Designing a minibinder against a Hoeflea UrcA family protein

The target was a UrcA family protein from Hoeflea, possibly a single domain of it: MKKLIAATALATLFATSAFAEGVQEYNRTAMETMAEGDTAVVDIMMDAEGNDREDADFQARWDAATPEQQAKLRDTCARGIEEKVEFSETGAARCKIVTEN

The starting binder sequence was: PVSRAMRRVKRELLRAARNRSKAQRLIHRKILRRAIRRAAGNRRKERRAINQLLQIIRQVRASS

Structure prediction before any mutation:
């Protein structure tokens, strides 16, 4: 890889990443706040950068979670819904699912 | 110390949360604190932090 190519790629990724990172960071921060800082619970829904897990990955992580972690995620979701906290579209849909089941 | 641009964006983010729950306002404050911390001592990082906050303001306003 040539230095010019790496520099061009970094500039493009920087601009794209800055735009995407703001919303993703907000989504992560919102759920962490509702989970009272329990990042293990938040990690079921999204990665550390705030990217929502793919559906299969979410299902696998949910299935592997302890009953206690599942209960905490339900509480996190219920609190977020009650407080009208903005989650991502995906996060909001998943929160509706886990609190209804 | 924060720039004038960052102070203006701080006001806009907190204003966007004005008619929202305590939980939503707390989230906005955490986001702002982290953005200021990331921006400390670097004009390029501050510009990036400001752009990220502006995107958050747009999303919050659109979701209202």
């Amino acid at each position: 890889m040539k230095k010019l190519i790496a520099a061009t790629a970094l500039a493009t990724l920087f601009a794209t990443s800055a735009f995407a990172e703001g919303v993703q960071e907000y989504n992560r921060t919102a759920m962490e706040t509702m989970a009272e800082g329990d990042t293990a619970v938040v990690d079921i829904m999204m990665d550390a950068e705030g990217n929502d897990r793919e559906d299969a990955d979410f299902q696998a992580r949910w299935d592997a979670a302890t009953p206690e972690q599942q209960a905490k995620l339900r509480d996190t979701c219920a609190r977020g819904i009650e407080e009208k906290v903005e989650f991502s579209e995906t996060g909001a849909a998943r929160c509706k699912i886990v609190t209804e089941n | 110390p924060v720039s004038r641009a960052m102070r203006r964006v701080k006001r806009e983010l907190l204003r966007a949360a004005r008619n929202r729950s305590k939980a939503q306002r707390l989230i906005h404050r955490k986001i702002l604190r982290r953005a200021i911390r990331r921006a400390a001592g670097n004009r390029r990082k501050e510009r990036r932090a400001i752009n990220q906050l502006l995107q958050i303001i747009r999303q919050v306003r659109a979701s209202s």

All structures and binding effects described here were computed, and however reasonable they seem, none was measured.

Trial 1 made the edit Q59H in the binder's third helix, where the glutamine rested against target V23. The variant outperformed the starting design in silico and became the parent sequence, the basis for subsequent edits and comparisons. H59 still lay against target V23, and binder S63 gained a contact with target E86. A flat ring may have sat better here than a flexible amide, but the contacts at position 59 did not explain the gain.

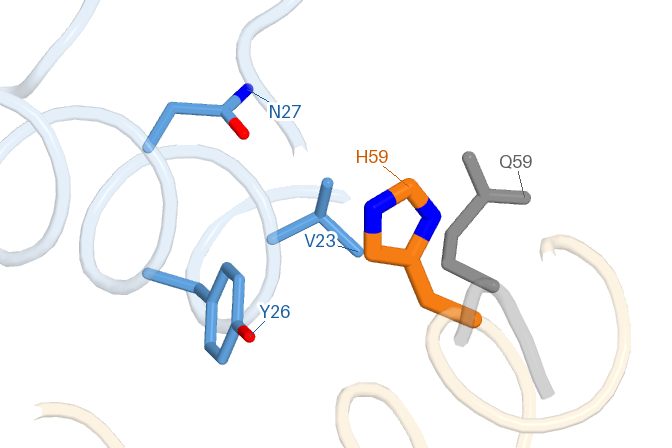
Q59H is shown with the old side chain in gray, the new one in orange, and target V23, Y26 and N27 in blue. Throughout, dashed lines are the polar contacts of just the one model drawn; the text goes by what most predictions agree on, which may be fewer bonds.

Trial 2, Q52N, shortened a third-helix side chain that hydrogen-bonded to target E21 and touched G22. The result was a predicted gain, and the edit was carried forward. N52 fitted against both target residues without the hydrogen bond, while binder Q55 gained a bond to the backbone of target E21. Glycine lets a neighboring helix come close, so a shorter residue opposite target G22 probably eased the fit.

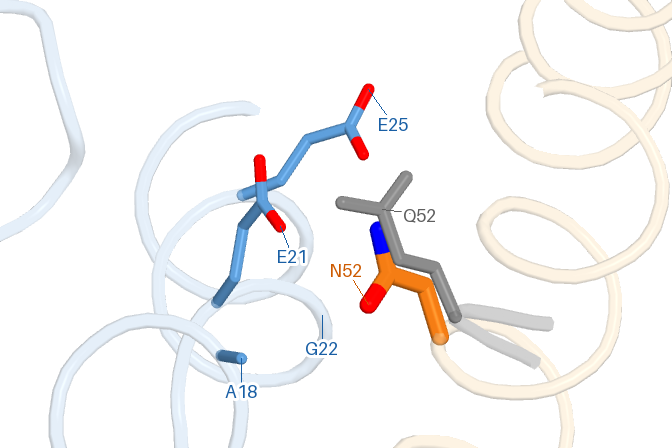
Q52N is shown beside target A18, E21, G22 and E25.

Trial 3 tested R48K, earlier in the same helix, where the arginine formed a salt bridge with target E21. The prediction was essentially unchanged, and R48 stayed. Lysine kept the bridge, although binder N52 and Q55 lost their contacts with target E21. Either positive side chain seemed adequate here.

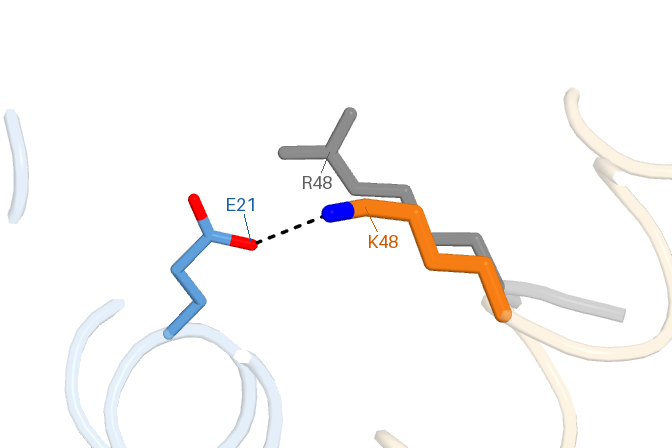
R48K is shown with target E21.

In trial 4, N52H put a ring in place of the asparagine lying against target E21 and G22. It underperformed the parent sequence in silico by a wide margin and was dropped. H52 touched target G22 and hydrogen-bonded to E25, but the salt bridge from binder R48 to target E21 disappeared. The ring was probably too bulky for this close approach, despite its new bond.

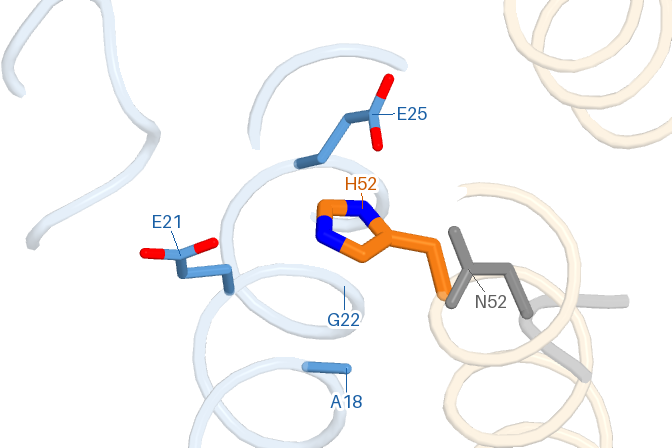
N52H appears alongside target A18, E21, G22 and E25.

Trial 5, N52V, placed a small nonpolar residue at that same site against target E21 and G22. It came out about level with the parent sequence, which kept N52. Valine preserved both contacts, binder Q55 reached target G22, and binder H59 bonded to the backbone of target E86. Compactness appeared to matter more than polarity at position 52.

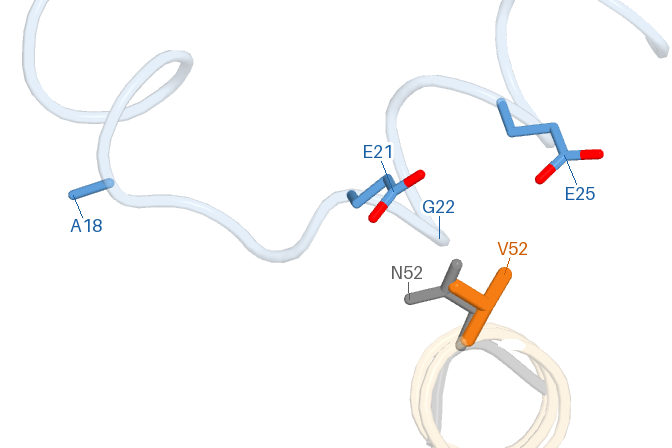
N52V is drawn with target A18, E21, G22 and E25.

Trial 6 made Q24L in the binder's second helix, replacing a glutamine that by then hydrogen-bonded to target Y26. There was no clear predicted gain or loss, and the edit was not kept. Leucine leaned on target V85 instead, and binder N52 lost touch with target E21. The nonpolar contact may have made up for the missing bond.

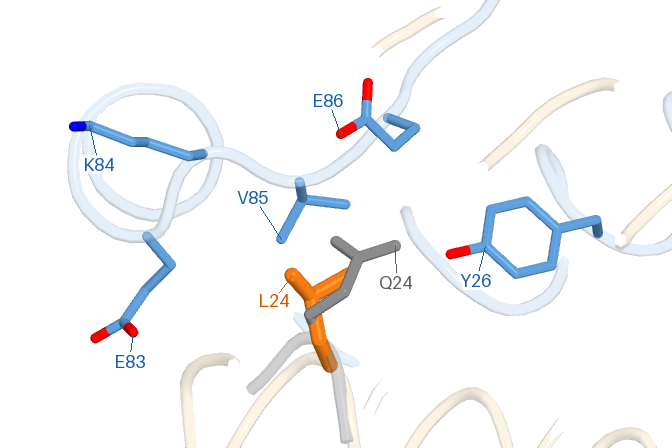
Q24L is shown near target Y26 and residues E83 through E86.

Trial 7, A23I, enlarged the neighboring alanine, which sat against target M34 and E83. The variant roughly matched the parent sequence in silico, so A23 remained. Isoleucine added a contact with target T33, and binder H59 bonded to the backbone of target E86, but binder S21 lost its hold on target E83. These changes may have cancelled out.

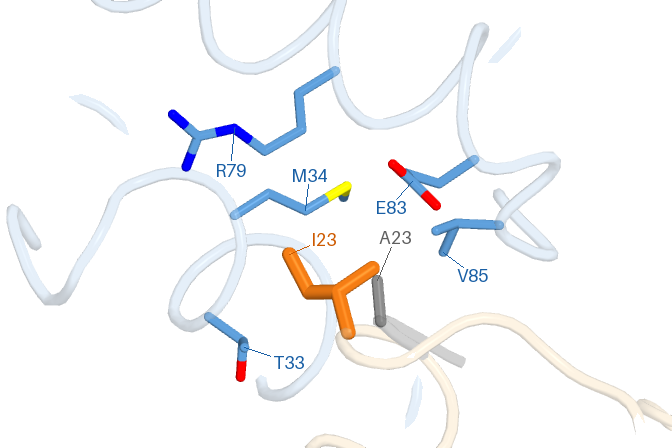
A23I is shown among target T33, M34, R79, E83 and V85.

Trial 8 introduced S21N in the loop before the second helix, where the serine touched target E83 and hydrogen-bonded to its backbone. A large predicted loss followed, and the edit was discarded. The variant could not be placed reliably on the target, leaving its contacts unknown. Possibly the longer amide could not fit where the small hydroxyl had met the backbone.

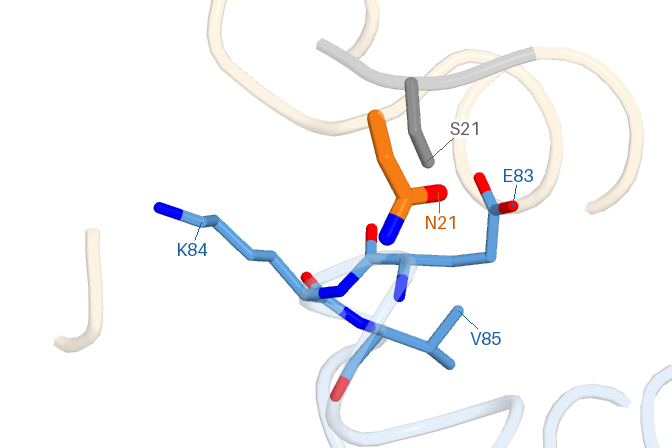
S21N, with the variant overlaid on the earlier design's pose, is shown beside target E83, K84 and V85.

Trial 9, I31F, changed a second-helix residue nestled against target E25, Y26 and T29. The variant heavily underperformed in silico, and I31 was retained. Phenylalanine touched target E25 and Y26 but not T29. Binder K30 also lost its contacts with target T29 and T33, and binder S21 its packing against target E83. The large ring likely disturbed the seating of the surrounding helix.

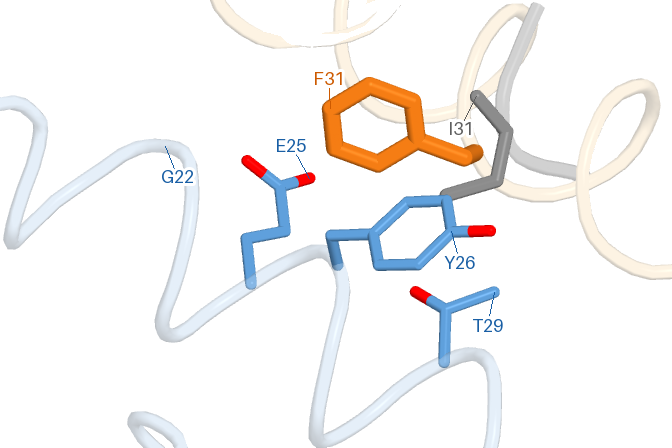
I31F is drawn with target G22, E25, Y26 and T29.

Trial 10 used R48H to replace the arginine paired with target E21. The predicted outcome was neutral, and the parent sequence stood. Histidine made a hydrogen bond to target E21 in place of the salt bridge, while binder N52 lost contact with that glutamate. Since histidine is mostly uncharged at neutral pH, a polar partner seemed sufficient here.

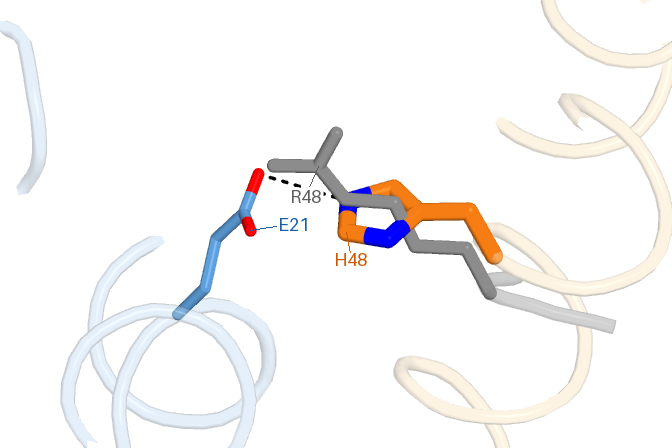
R48H appears next to target E21.

In trial 11, Q55M replaced a third-helix glutamine that touched target A20 and hydrogen-bonded to the target backbone at A18, F19, E21 and G22. The predicted loss was large, and Q55 stayed. Methionine only grazed target F19, the binder shifted position, and binder N52 came away from target E21. Methionine is similar in length but lacks the amide's donor and acceptor, so those backbone bonds had probably anchored this end of the interface.

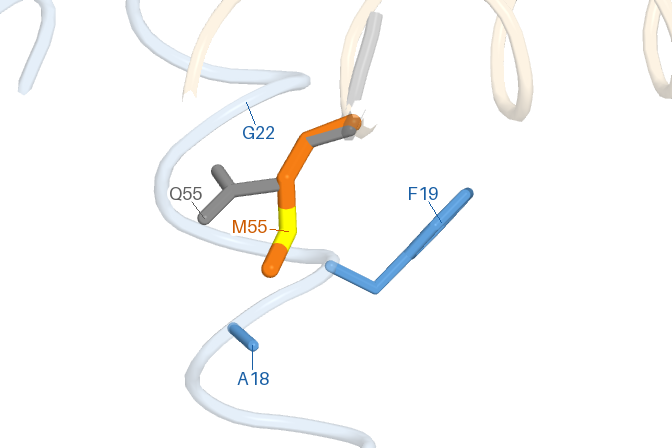
Q55M, with the old binder overlaid on the new pose, is shown near target A18, F19 and G22.

Trial 12 combined H28L and R33D in the second helix. Binder H28 had lain against target Y26 and hydrogen-bonded to it, whereas binder R33 had no consistent target contact. The pair strongly outperformed the parent sequence in silico, and both edits were carried forward.

L28 kept the packing against target Y26, and D33 likewise made no lasting contact. Binder Q24 gained a bond to the backbone of target V85, and binder I27 and Q55 reached target T29 and G22, respectively. Binder R20, I31 and V60 lost their respective contacts with target E86, E25 and Y26. Leucine may have suited the tyrosine ring better, while aspartate may have eased repulsion within a very positively charged binder. Neither edit was tested alone, so neither could be given the credit.

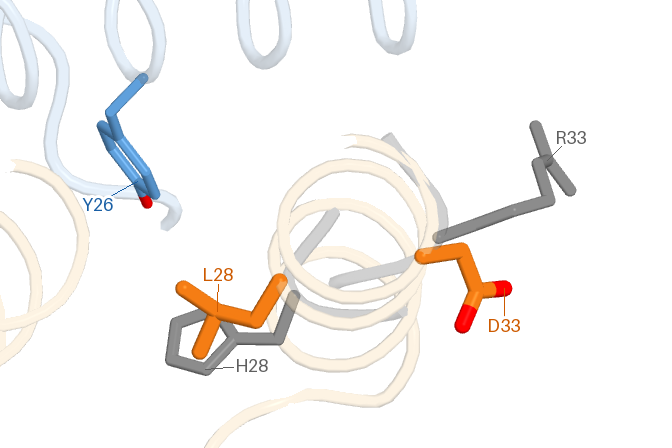
H28L and R33D are shown with target Y26.

Trial 13, Q24F, removed a glutamine that hydrogen-bonded to target Y26 and the V85 backbone and also rested against V85. The variant performed much like the new parent sequence in silico and was not adopted. Phenylalanine lay against target V85 and E86, binder R20 regained its salt bridge to target E86, and binder V60 again touched target Y26. As with leucine at this position, packing apparently substituted for hydrogen bonding.

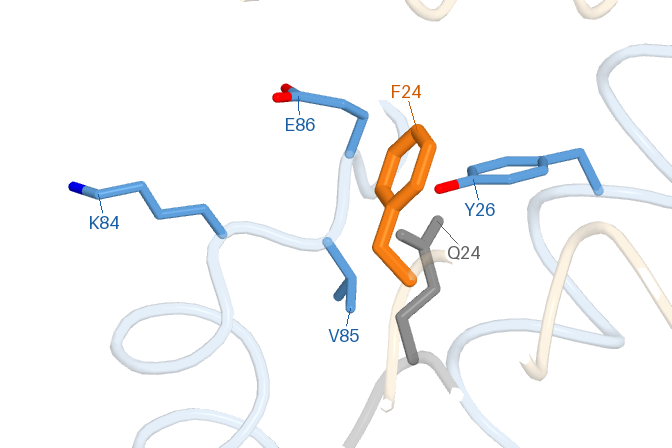
Q24F is drawn beside target Y26, K84, V85 and E86.

Trial 14 paired A23W with Q55N. The alanine had touched target M34 and E83; the glutamine had touched target A20 and G22 and bonded to the backbone of F19, E21 and G22. Together the edits gave a large predicted loss and were dropped. W23 added a contact with target T33, but N55 retained only the bond to target E21. Binder Q24 lost hold of target V85, and binder H59 lost its bond to target E86. The shorter amide may have lacked reach, though the bulk of tryptophan could also have contributed.

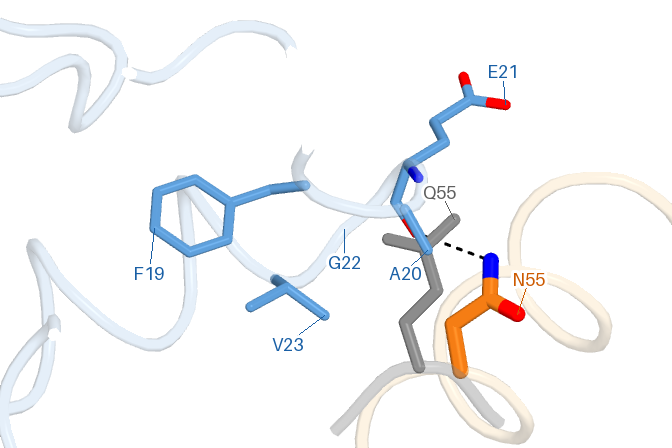
Q55N is shown with target residues F19 through V23.

Trial 15 made H59K, where the histidine now touched target V23 and Y26 and bonded to the E86 backbone. Little changed in the prediction, and H59 was kept. Lysine reproduced all these contacts, although binder Q24 stopped packing against target V85. Its hydrocarbon stem and terminal amine probably did the same jobs as the ring.

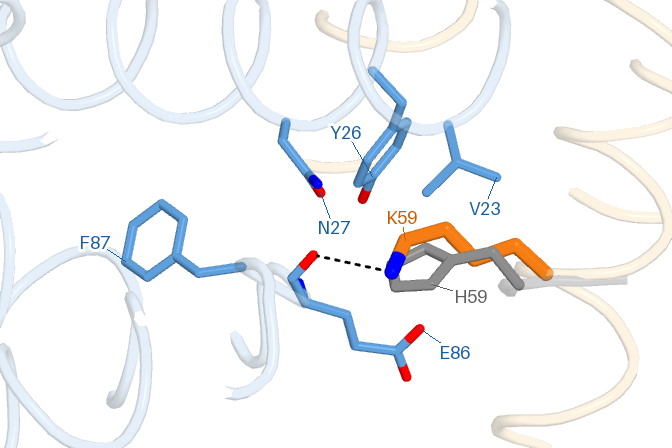
H59K appears among target V23, Y26, N27, E86 and F87.

Trial 16 joined I31M with I56L. Binder I31 had contacted target Y26 and T29, and binder I56, on the third helix, target G22 and Y26. This variant underperformed markedly in silico and was set aside. M31 added target E25, while L56 kept only Y26. Among other rearrangements, binder R20 regained target E86, but binder A23, Q24 and Q55 lost packing against target M34, V85 and G22, respectively. Isoleucine's shape may have mattered at either site or both, since the replacements were also nonpolar.

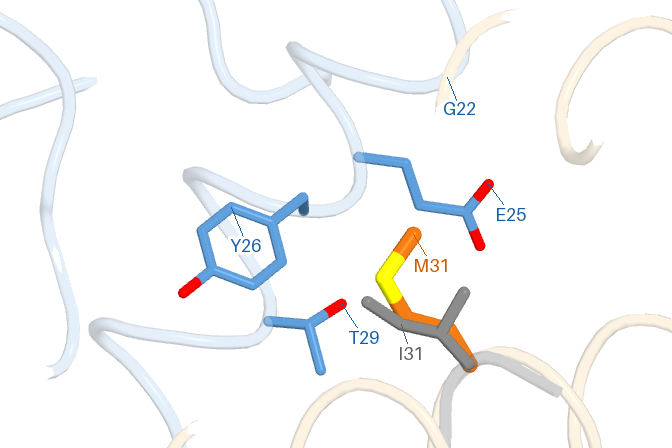
I31M is shown near target G22, E25, Y26 and T29.

Trial 17 combined L28E and I31V, changing the leucine against target Y26 and the isoleucine against target Y26 and T29. The outcome was a large predicted loss, and neither edit was kept. E28 scarcely reached target Y26, whereas V31 kept both partners. Binder Q24 switched from target Y26 and V85 to K84 and E86. Putting a charge beside the tyrosine ring was a plausible cause, but a cost from the smaller valine could not be excluded.

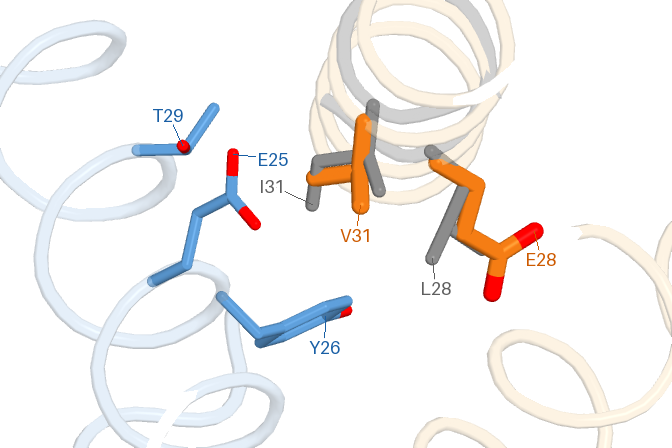
L28E and I31V are drawn with target E25, Y26 and T29.

Trial 18, N52Y, put an aromatic residue where asparagine met target E21 and G22. In silico it greatly underperformed the parent sequence and was rejected. Tyrosine touched target G22 and bonded to its backbone but lost E21. Further away, binder Q24 moved from target V85 to E86, and binder I27 left target T29. Together with the histidine result, this suggested that a new hydrogen bond could not offset excess bulk at position 52.

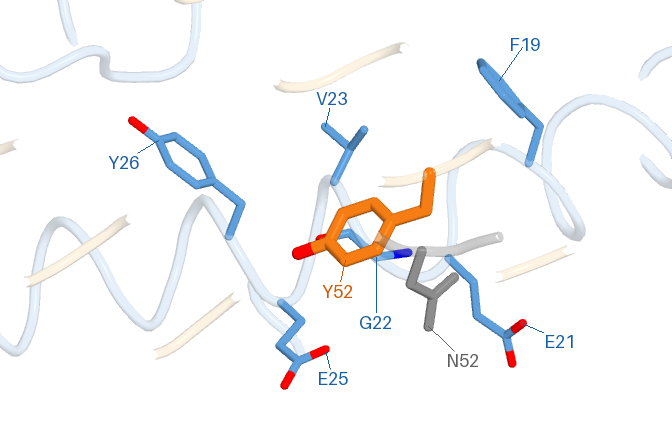
N52Y is shown among target F19, E21, G22, V23, E25 and Y26.

The best design overall came from trial 12 and carried H28L, R33D, Q52N and Q59H. It far outperformed the starting design in silico, and its interface was predicted with confidence.

Its sequence was: PVSRAMRRVKRELLRAARNRSKAQRLILRKILDRAIRRAAGNRRKERRAINNLLQIIRHVRASS

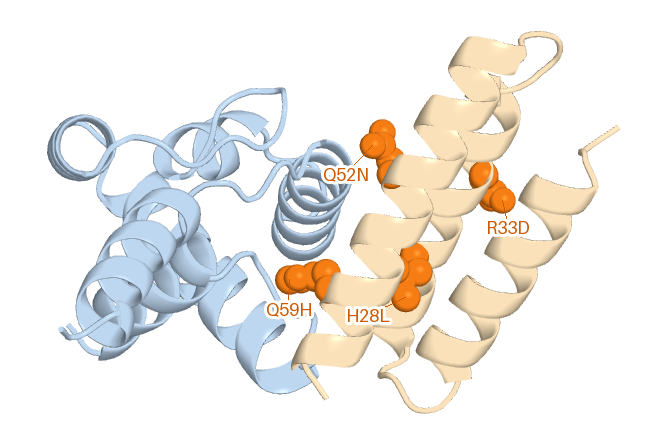
The whole final complex is shown with the target in pale blue, the binder in pale orange, and side chains that differ from the start as orange spheres.

For this target, the predictions favored a nonpolar cluster around target Y26, supplied by binder I27, L28, I31 and I56, with I27 also reaching target T29, A30, T33 and V85. On either side they favored polar groups able to reach the target backbone: a small serine at binder position 21 for target E83, and a full-length glutamine at 55 for target F19, E21 and G22. Binder position 52, opposite target G22, did best with a compact residue, either asparagine or valine. At binder position 59, histidine and lysine served about equally, combining packing with a bond to the backbone of target E86.

Binder K30, R34 and R38 supplied polar contacts along target E25, T29 and T33, but like I27 they were never edited, so their importance remained untested. There was more latitude at binder position 24 (glutamine, leucine or phenylalanine), 48 (arginine, lysine or histidine) and 23 (alanine or isoleucine). Leucine at 28 and aspartate at 33 were favored as a pair.

The predictions argued against rings at binder position 52, phenylalanine at 31, asparagine at 21 and methionine at 55. They also disfavored A23W with Q55N, I31M with I56L, and L28E with I31V, without showing which member of each pair was responsible.